Design review of a minibinder against a putative gamma-glutamylcyclotransferase

The starting design was a helical minibinder of 69 residues, modelled against a putative gamma-glutamylcyclotransferase from Pseudomonadota. All structures and effects described here were computed predictions for the binding interface, and none was measured.

Target sequence: MQRLFVYGTLMRGGAMHRLLAREAEYLGPAWVRGRLYRVDDYPGLVPGGGPADRVRGECYRLKTPARTLARLDAYEGCALGQAASPEYRRERLSVHLESGAVLPAWVYVYRRPVHPLRRIPDGRFR

Starting design: GVENMSPEDLLLLKFLLLFAYLEASNPEETRRRAIERVKEFGLDPSIVEALSNEEIQRYAEEAMAHRNS

Modelled complex:
């Protein structure tokens, strides 16, 4: 899988977008079915929910998928040998490009309880 | 030096050092990879040349502990 959906600090204009900018081709704005929560200064996506639940972000095609995903797993704290119970897991989800295509992509989904966290109601991290 | 970097550039540096550290088999390979990465990402490689091996490892460990997404 060479596609990645990002919805937080890796997006264009985000603090860490430079980790992605030269490693991937931007495919456009997109959304994933789910809910978005604020985890301190970064977001967490929980997939599923009802048909109105959308998390908005960006889709990319990775130029070197294995290397880039290994680096991003380390960045997200879920590489092999990191935390036993990481905050994020990488999953394959259906990503809806605003251009109309629906394609599978990698997504870093939040794995911790969300009940203490504030939901971001429009599903867009700012 | 490091003391003159913006917070965003410093955070980027720490992750580049982490990637070099994880991809290398020994400290000298870590340093070589780190220099290549900072050049590639538009940072000054003299910053890495001025760091000890212990400082490189410490920055990589800080990146590993940093909360991200």
């Amino acid at each position: 899988m060479q596609r990645l959906f990002v919805y937080g600090t890796l997006m264009r204009g985000g603090a860490m977008h430079r980790l992605l900018a030269r490693e991937a081709e931007y495919l456009g704005p997109a959304w994933v079915r789910g809910r978005l929560y604020r985890v301190d200064d970064y977001p967490g996506l929980v997939p599923g929910g009802g048909p109105a639940d959308r998390v908005r972000g960006e889709c990319y095609r990775l130029k070197t998928p294995a290397r880039t995903l290994a680096r991003l797993d380390a960045y997200e704290g879920c590489a092999l040998g990191q935390a036993a119970s990481p905050e994020y897991r990488r999953e394959r989800l259906s990503v809806h490009l605003e251009s109309g295509a629906v394609l599978p992509a990698w997504v870093y989904v939040y794995r911790r309880p969300v009940h203490p966290l504030r939901r971001i109601p429009d599903g867009r991290f700012r | 030096g490091v003391e003159n970097m913006s917070p965003e550039d410093l955070l980027l540096l720490k992750f580049l050092l982490l990637f070099a550290y994880l991809e290398a088999s020994n400290p000298e390979e870590t340093r070589r990879r780190a220099i290549e990465r900072v050049k590639e990402f538009g940072l000054d490689p003299s910053i890495v040349e001025a760091l000890s091996n212990e400082e490189i490892q410490r920055y990589a460990e800080e990146a590993m502990a940093h909360r991200n997404s």

The binder's first helix laid Leu11, Leu12, Phe15 and Phe19 across the target's Met16, Arg18, Leu19, Arg71 and Tyr75. On either side, binder Asp9 and Glu23 formed salt bridges with target Arg18 and Arg71, respectively. From the second helix, Phe41 rested on target Arg18, the backbone of Glu40 hydrogen-bonded to target Arg22, and Arg37 lay near target Arg71. Met64, in the fourth helix, met target Gln82. In the binder's tail, Arg67 paired with target Glu87, Asn68 lay against target Tyr75, and Ser69 hydrogen-bonded to target Thr9, Pro43 and Tyr88.

Each variant changed binder residues in the working design, meaning the best so far, and was compared with it.

Predicted affinity for the variant with p.Asn53Phe and p.Asn68Lys went up. Position 53, in the fourth helix, had no lasting target contact as either residue. In the tail, Lys68 kept the contact with target Tyr75, added packing against Tyr42 and Glu76, hydrogen-bonded to Tyr42 and the Tyr75 backbone, and formed a salt bridge with Glu76. A long, positively charged side chain plausibly suited this aromatic and acidic patch, though its effect was not isolated. Both changes entered the working design.

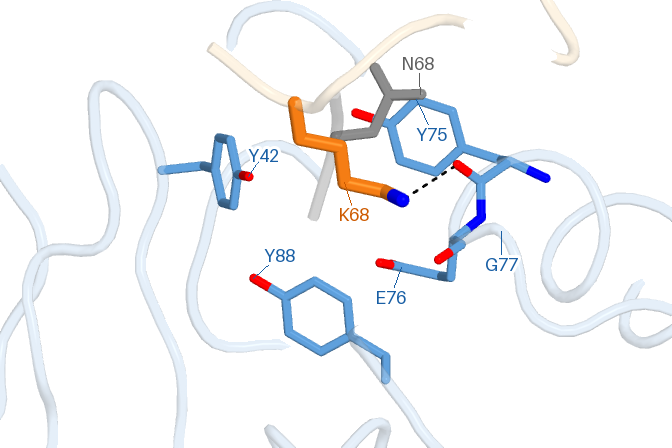
The p.Asn68Lys change near target Tyr42, Tyr75 and Glu76, with the old side chain gray, the new one orange and target residues blue. Only one of the repeated predictions is pictured each time, with dashes for its possible hydrogen bonds; the text goes by what most predictions agree on, which may be fewer bonds.

For p.Leu18Met with p.Arg67Ser, the model indicated impaired binding. Met18, in the first helix, settled against target Ala74, which leucine had only grazed. Binder Arg67 had been brushing target Tyr42, while serine brushed Glu76, and the backbone of binder Ser69 gained hydrogen bonds to target Thr9 and Glu76. These contacts did not explain the decline, and the pair was dropped.

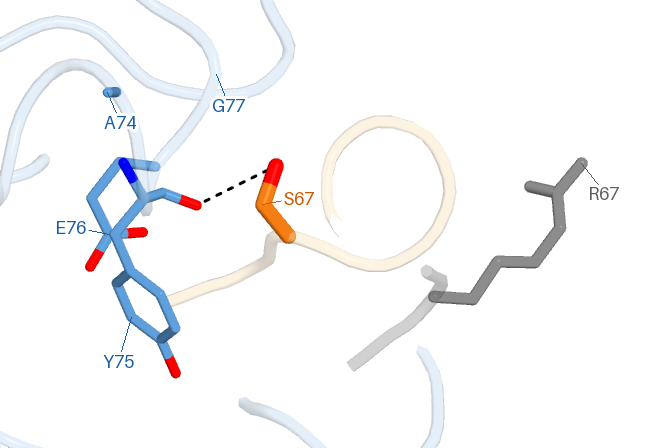
The p.Arg67Ser change near target Tyr75 and Glu76, with the old binder laid onto the new pose.

It seemed that p.Glu23Gln and p.Glu40Gln, placed in the working design, were strongly unfavorable to predicted binding. The variant could not be placed reliably on the target. Binder Glu23 had formed a salt bridge with target Arg71, and the Glu40 backbone had bonded to target Arg22. Glutamine keeps the shape of glutamate without its charge, so weaker attraction to this arginine-rich surface was a possible cause.

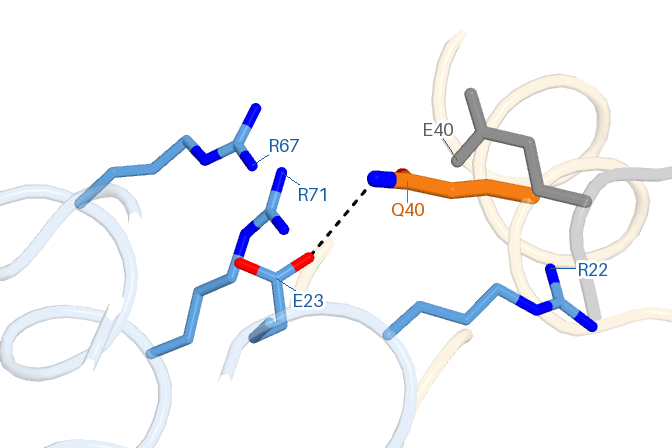
The p.Glu40Gln change near target Arg22, Glu23, Arg67 and Arg71.

Predicted affinity for the variant with p.Leu18Glu and p.Ser69Ala fell sharply. No dependable bound structure emerged. Binder Leu18 had only skimmed target Ala74, and Ser69 had lightly touched target Asp40, Asp41 and Tyr42. Such marginal contacts explained little, although a charge in a hydrophobic stretch of the first helix may have disturbed the binder's own packing.

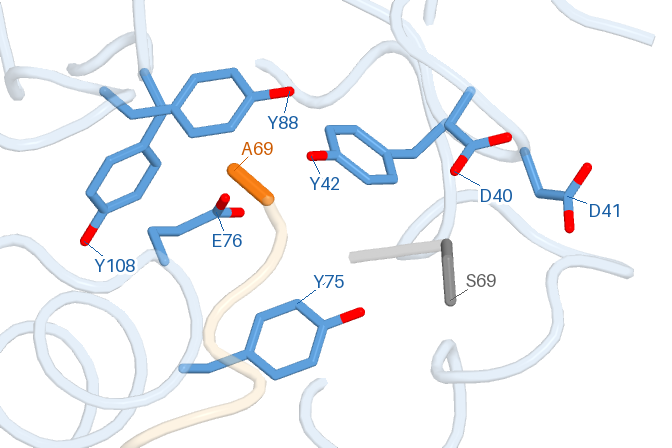
The p.Ser69Ala change near target Asp40, Asp41 and Tyr42, with the variant laid onto the earlier design's pose.

The model output for p.Asp9Trp with p.Phe19Gln was greatly impaired binding. The binder's position became uncertain. The pair removed two features of the first helix: the Asp9 salt bridge to target Arg18, and the Phe19 ring against target Leu19 and Arg71. Tryptophan cannot supply the charge, and glutamine offers less nonpolar surface, so either could have been responsible.

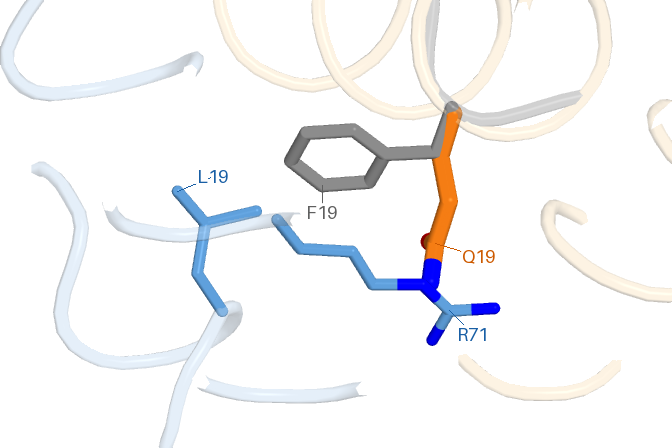
The p.Phe19Gln change near target Leu19 and Arg71, with the variant laid onto the earlier design's pose.

Placing p.Leu12Ile and p.Glu23Asn in the working design appeared highly unfavorable to modelled binding. Again the complex had no trustworthy arrangement. Binder Leu12 had rested on target Arg18 and Leu19, where isoleucine, branched nearer the backbone, might fit differently. The short, neutral Asn23 could not reproduce the salt bridge to target Arg71.

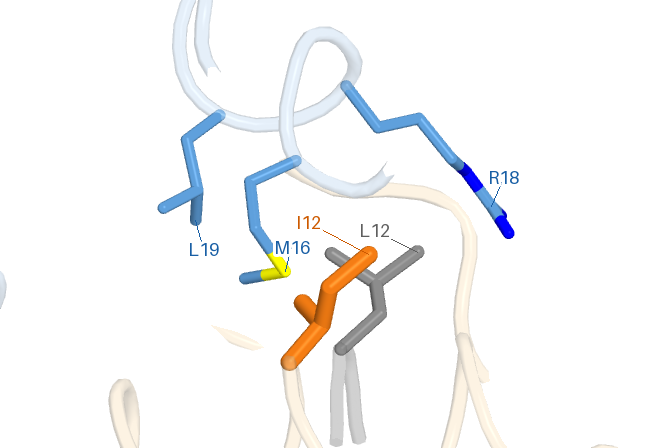
The p.Leu12Ile change near target Met16, Arg18 and Leu19.

Predicted affinity for the variant with p.Pro27Glu and p.Lys68Pro went down. Position 27, in the second helix, stayed clear of the target. Pro68 lay against target Tyr42, Glu76 and Tyr88, but lacked lysine's hydrogen bonds, salt bridge and Tyr75 packing. Those losses probably outweighed a new bond from the binder's Met64 backbone to target Gln82. The working design kept Lys68.

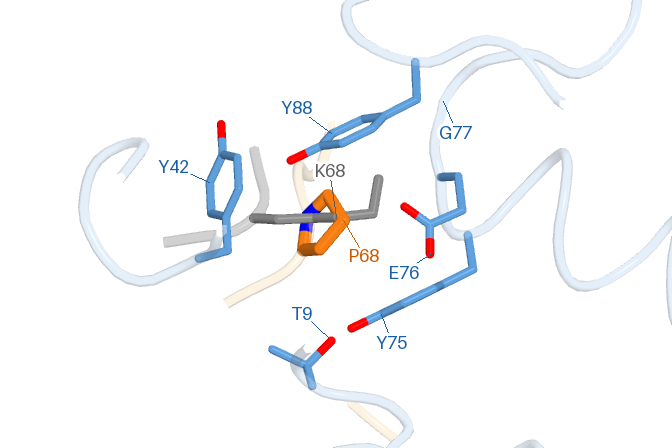
The p.Lys68Pro change near target Tyr42, Tyr75, Glu76 and Tyr88.

For p.Glu23Thr with p.Met64Ser, the model pointed to severely impaired binding. It found no convincing placement. Threonine removed the charge that paired with target Arg71, and serine shortened a side chain that had lain against target Gln82. Repeated losses with neutral residues at binder position 23 suggested that the acid mattered, although each came with another change.

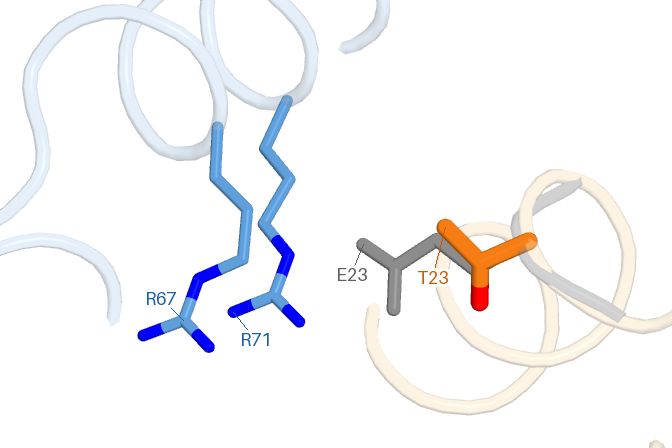
The p.Glu23Thr change near target Arg67 and Arg71, with the variant laid onto the earlier design's pose.

It seemed that p.Ser25Arg and p.Arg37Ile were strongly favorable to predicted binding. Loop position 25 made no persistent target contact before or after. Binder Arg37 had faced the like charges of target Arg67 and Arg71, whereas Ile37 packed against Arg71, and binder Glu40 gained a salt bridge to that same arginine. Exchanging repulsion for nonpolar contact was the likeliest explanation, though the changes were not tested apart. Both were carried forward.

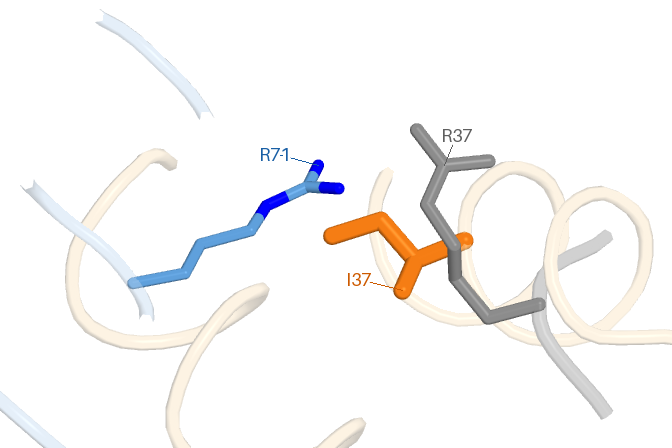
The p.Arg37Ile change beside target Arg71.

Predicted affinity for the variant with p.Leu10Phe and p.Arg58Lys stayed about the same. These positions, in the first and fourth helices, did not engage the target with old or new side chains. Binder Lys68 lost its hydrogen bond to the target's Tyr75 backbone at no evident cost. Neither change was kept.

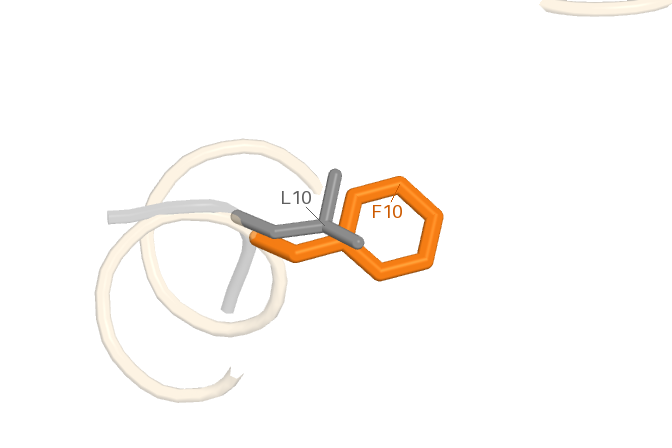
The p.Leu10Phe change, with no target residue close enough to draw.

The model output for p.Leu13Phe with p.Arg58Lys was essentially unaltered binding. Position 13 was on the first helix but, like position 58, made no regular target contact, so the added ring presumably had nothing there to grip. The working design stood.

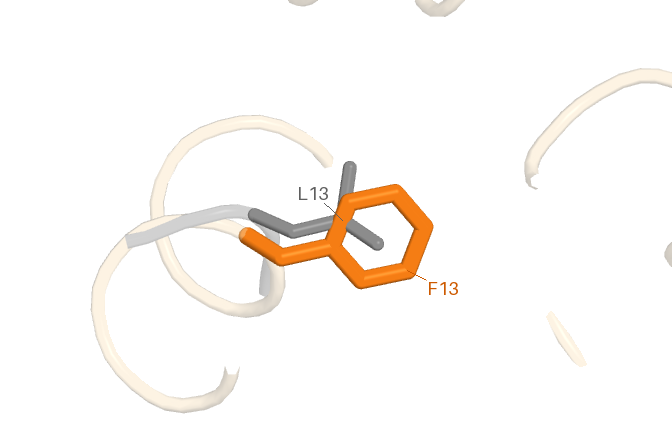
The p.Leu13Phe change, with no target residue near enough to show.

In the working design, p.Leu22Ala and p.Glu40Asp appeared inconsequential for predicted binding. Ala22, in the first helix, gave up a faint contact with target Ala74. Binder Glu40 had paired with target Arg71 but also sat near the like charge of target Glu23. The shorter Asp40 did neither, and its backbone bonded to target Arg22. Lost attraction and relieved repulsion may have cancelled, and the pair was not adopted.

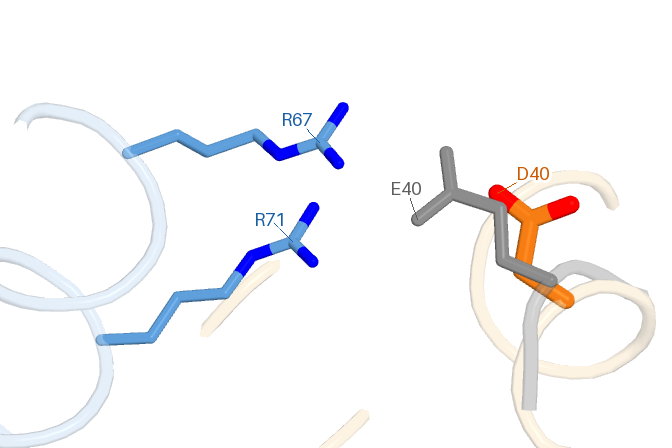
The p.Glu40Asp change near target Arg67 and Arg71.

Predicted affinity for the variant with p.Glu40Trp and p.Ser69Leu hardly moved. Trp40 gave up the salt bridge to target Arg71, but lay against target Arg22, bonded to it through the backbone, and hydrogen-bonded to target Glu23. Leu69 exchanged a backbone bond to target Thr9 for glancing contacts, while binder Lys68 gained packing on target Tyr88 and lost its Tyr75 backbone bond. An acid at binder position 40 thus seemed dispensable here. The changes were set aside.

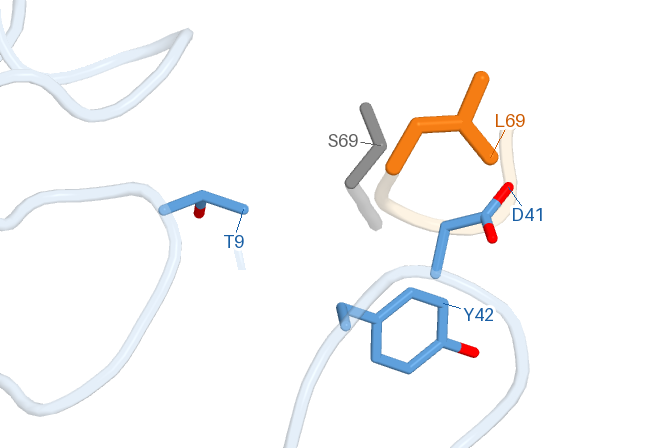
The p.Ser69Leu change near target Thr9, Asp41 and Tyr42.

For p.Phe41Tyr with p.Arg67Trp, the model gave much the same binding. Tyr41 kept phenylalanine's contacts with target Leu19 and Glu23, left Arg18, and packed against and hydrogen-bonded to Arg71. Trp67 traded arginine's bonds with target Tyr42 and Glu87 for packing on Tyr42 and Tyr75 and a bond to the Tyr75 backbone. Binder Lys68 lost its hold on Tyr75, so the tryptophan may largely have taken over an existing role. The working design was retained.

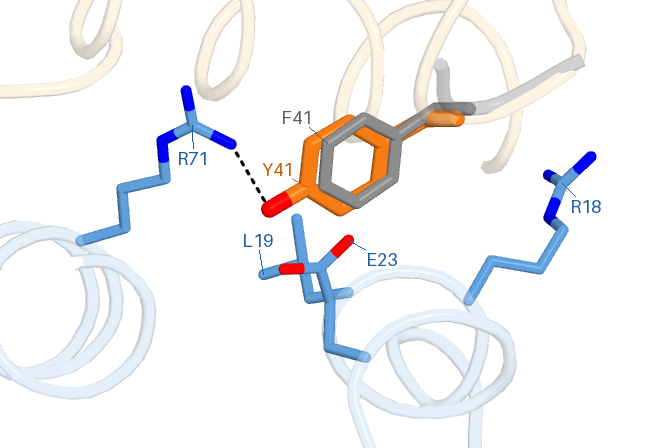
The p.Phe41Tyr change near target Arg18, Leu19, Glu23 and Arg71.

It seemed that p.Leu22Ala and p.Ile37Phe were markedly unfavorable to predicted binding. Ala22 again lost touch with target Ala74, and Phe37 only grazed target Arg71, where isoleucine had packed. Also gone were the binder's contacts from Glu40 to target Arg71, Phe41 to target Glu23, and Lys68 to the target's Tyr75 backbone. Since p.Leu22Ala had been tolerated in another pairing, a poorly fitting ring at position 37 was the likelier cause.

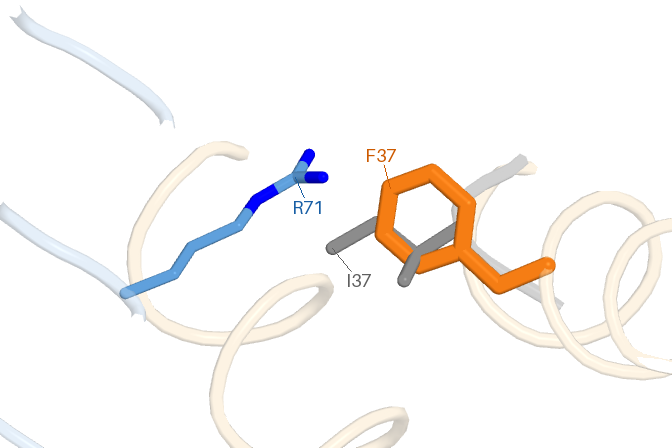
The p.Ile37Phe change beside target Arg71.

Predicted affinity for the variant with p.Phe19Tyr and p.Met64Leu dropped steeply. Binder Tyr19 still lay against target Leu19 and Arg71, and Leu64 made fuller contact with target Gln82 than methionine had. The contacts therefore did not account for the result. A hydroxyl may have been costly in the nonpolar setting of position 19, consistent with the glutamine variant, but position 64 had also been changed both times.

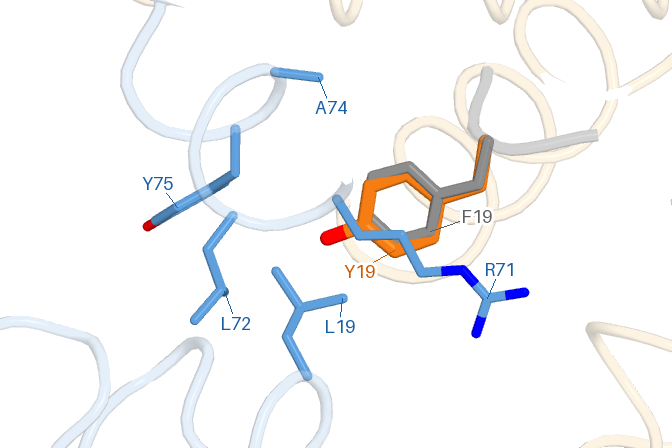
The p.Phe19Tyr change near target Leu19, Arg71 and Tyr75.

The model output for p.Phe15Leu with p.Glu23Gln was heavily impaired binding. Phe15 had spanned target Met16 and Tyr75, but the smaller leucine reached only Tyr75. Gln23 lost the salt bridge to target Arg71, and binder Leu12 came off target Leu19. New contacts from binder Phe19 to target Ala74 and binder Glu40 to target Arg67 apparently could not make up for a looser first helix.

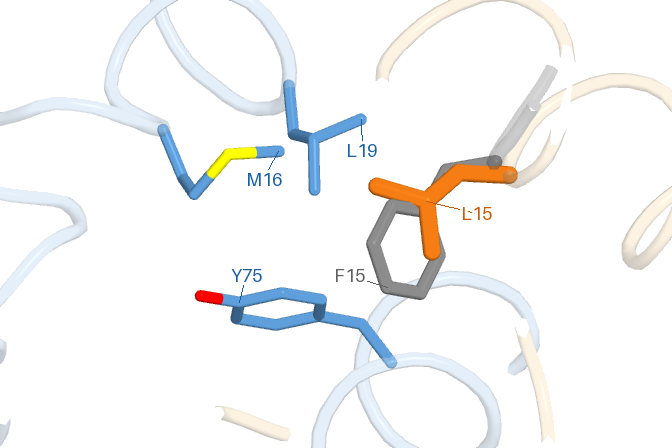
The p.Phe15Leu change near target Met16, Leu19 and Tyr75.

Placing p.Asn26Ser and p.Lys68His in the working design seemed to matter little for predicted binding. Loop position 26 remained out of contact. His68 kept the packing against target Tyr42 and Glu76, exchanged Tyr75 for Glu87 and Tyr88, and hydrogen-bonded to the backbone of Glu76 instead of Tyr75. Like lysine and unlike proline, histidine can both pack and donate a hydrogen bond, which may explain its tolerance. The pair was not kept.

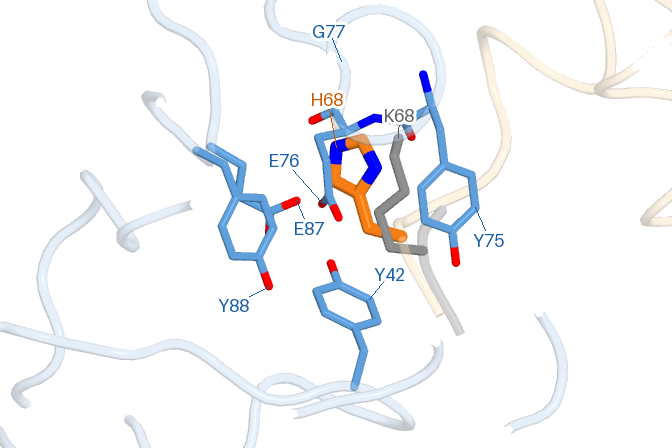
The p.Lys68His change near target Tyr42, Glu76, Glu87 and Tyr88.

The best design overall carried p.Ser25Arg, p.Arg37Ile, p.Asn53Phe and p.Asn68Lys. Its predicted binding was far better than that of the starting design, and its interface was modelled with confidence.

Final design: GVENMSPEDLLLLKFLLLFAYLEARNPEETRRRAIEIVKEFGLDPSIVEALSFEEIQRYAEEAMAHRKS

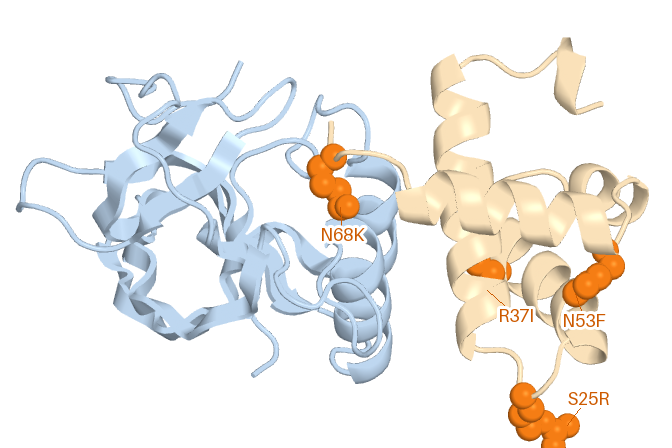
The whole final complex, with the target pale blue, the binder pale orange and side chains that differ from the start shown as orange spheres.

The predictions favored a nonpolar first-helix face, with binder Leu11, Leu12, Phe15 and Phe19 covering target Met16, Arg18, Leu19, Arg71 and Tyr75, flanked by acids at positions 9 and 23 for target Arg18 and Arg71. Near target Arg71, they favored a compact hydrophobic residue at binder position 37, with an aromatic one at 41 close by. In the tail, they favored lysine or histidine at 68, able to pack and hydrogen-bond around target Tyr42 and Glu76. Binder positions 40, 67 and 69 accepted some quite different side chains, and added bulk away from the interface at 10 or 13 brought no predicted gain.

The predictions argued against a neutral residue at binder position 23, arginine or phenylalanine at 37, proline at 68, and smaller or more polar replacements for the phenylalanines at 15 and 19. Changes at 18 and 64 also appeared only in poorer variants. Because every change came paired with another, these preferences remained inferences, with the acid facing target Arg71 from position 23 the most consistently supported.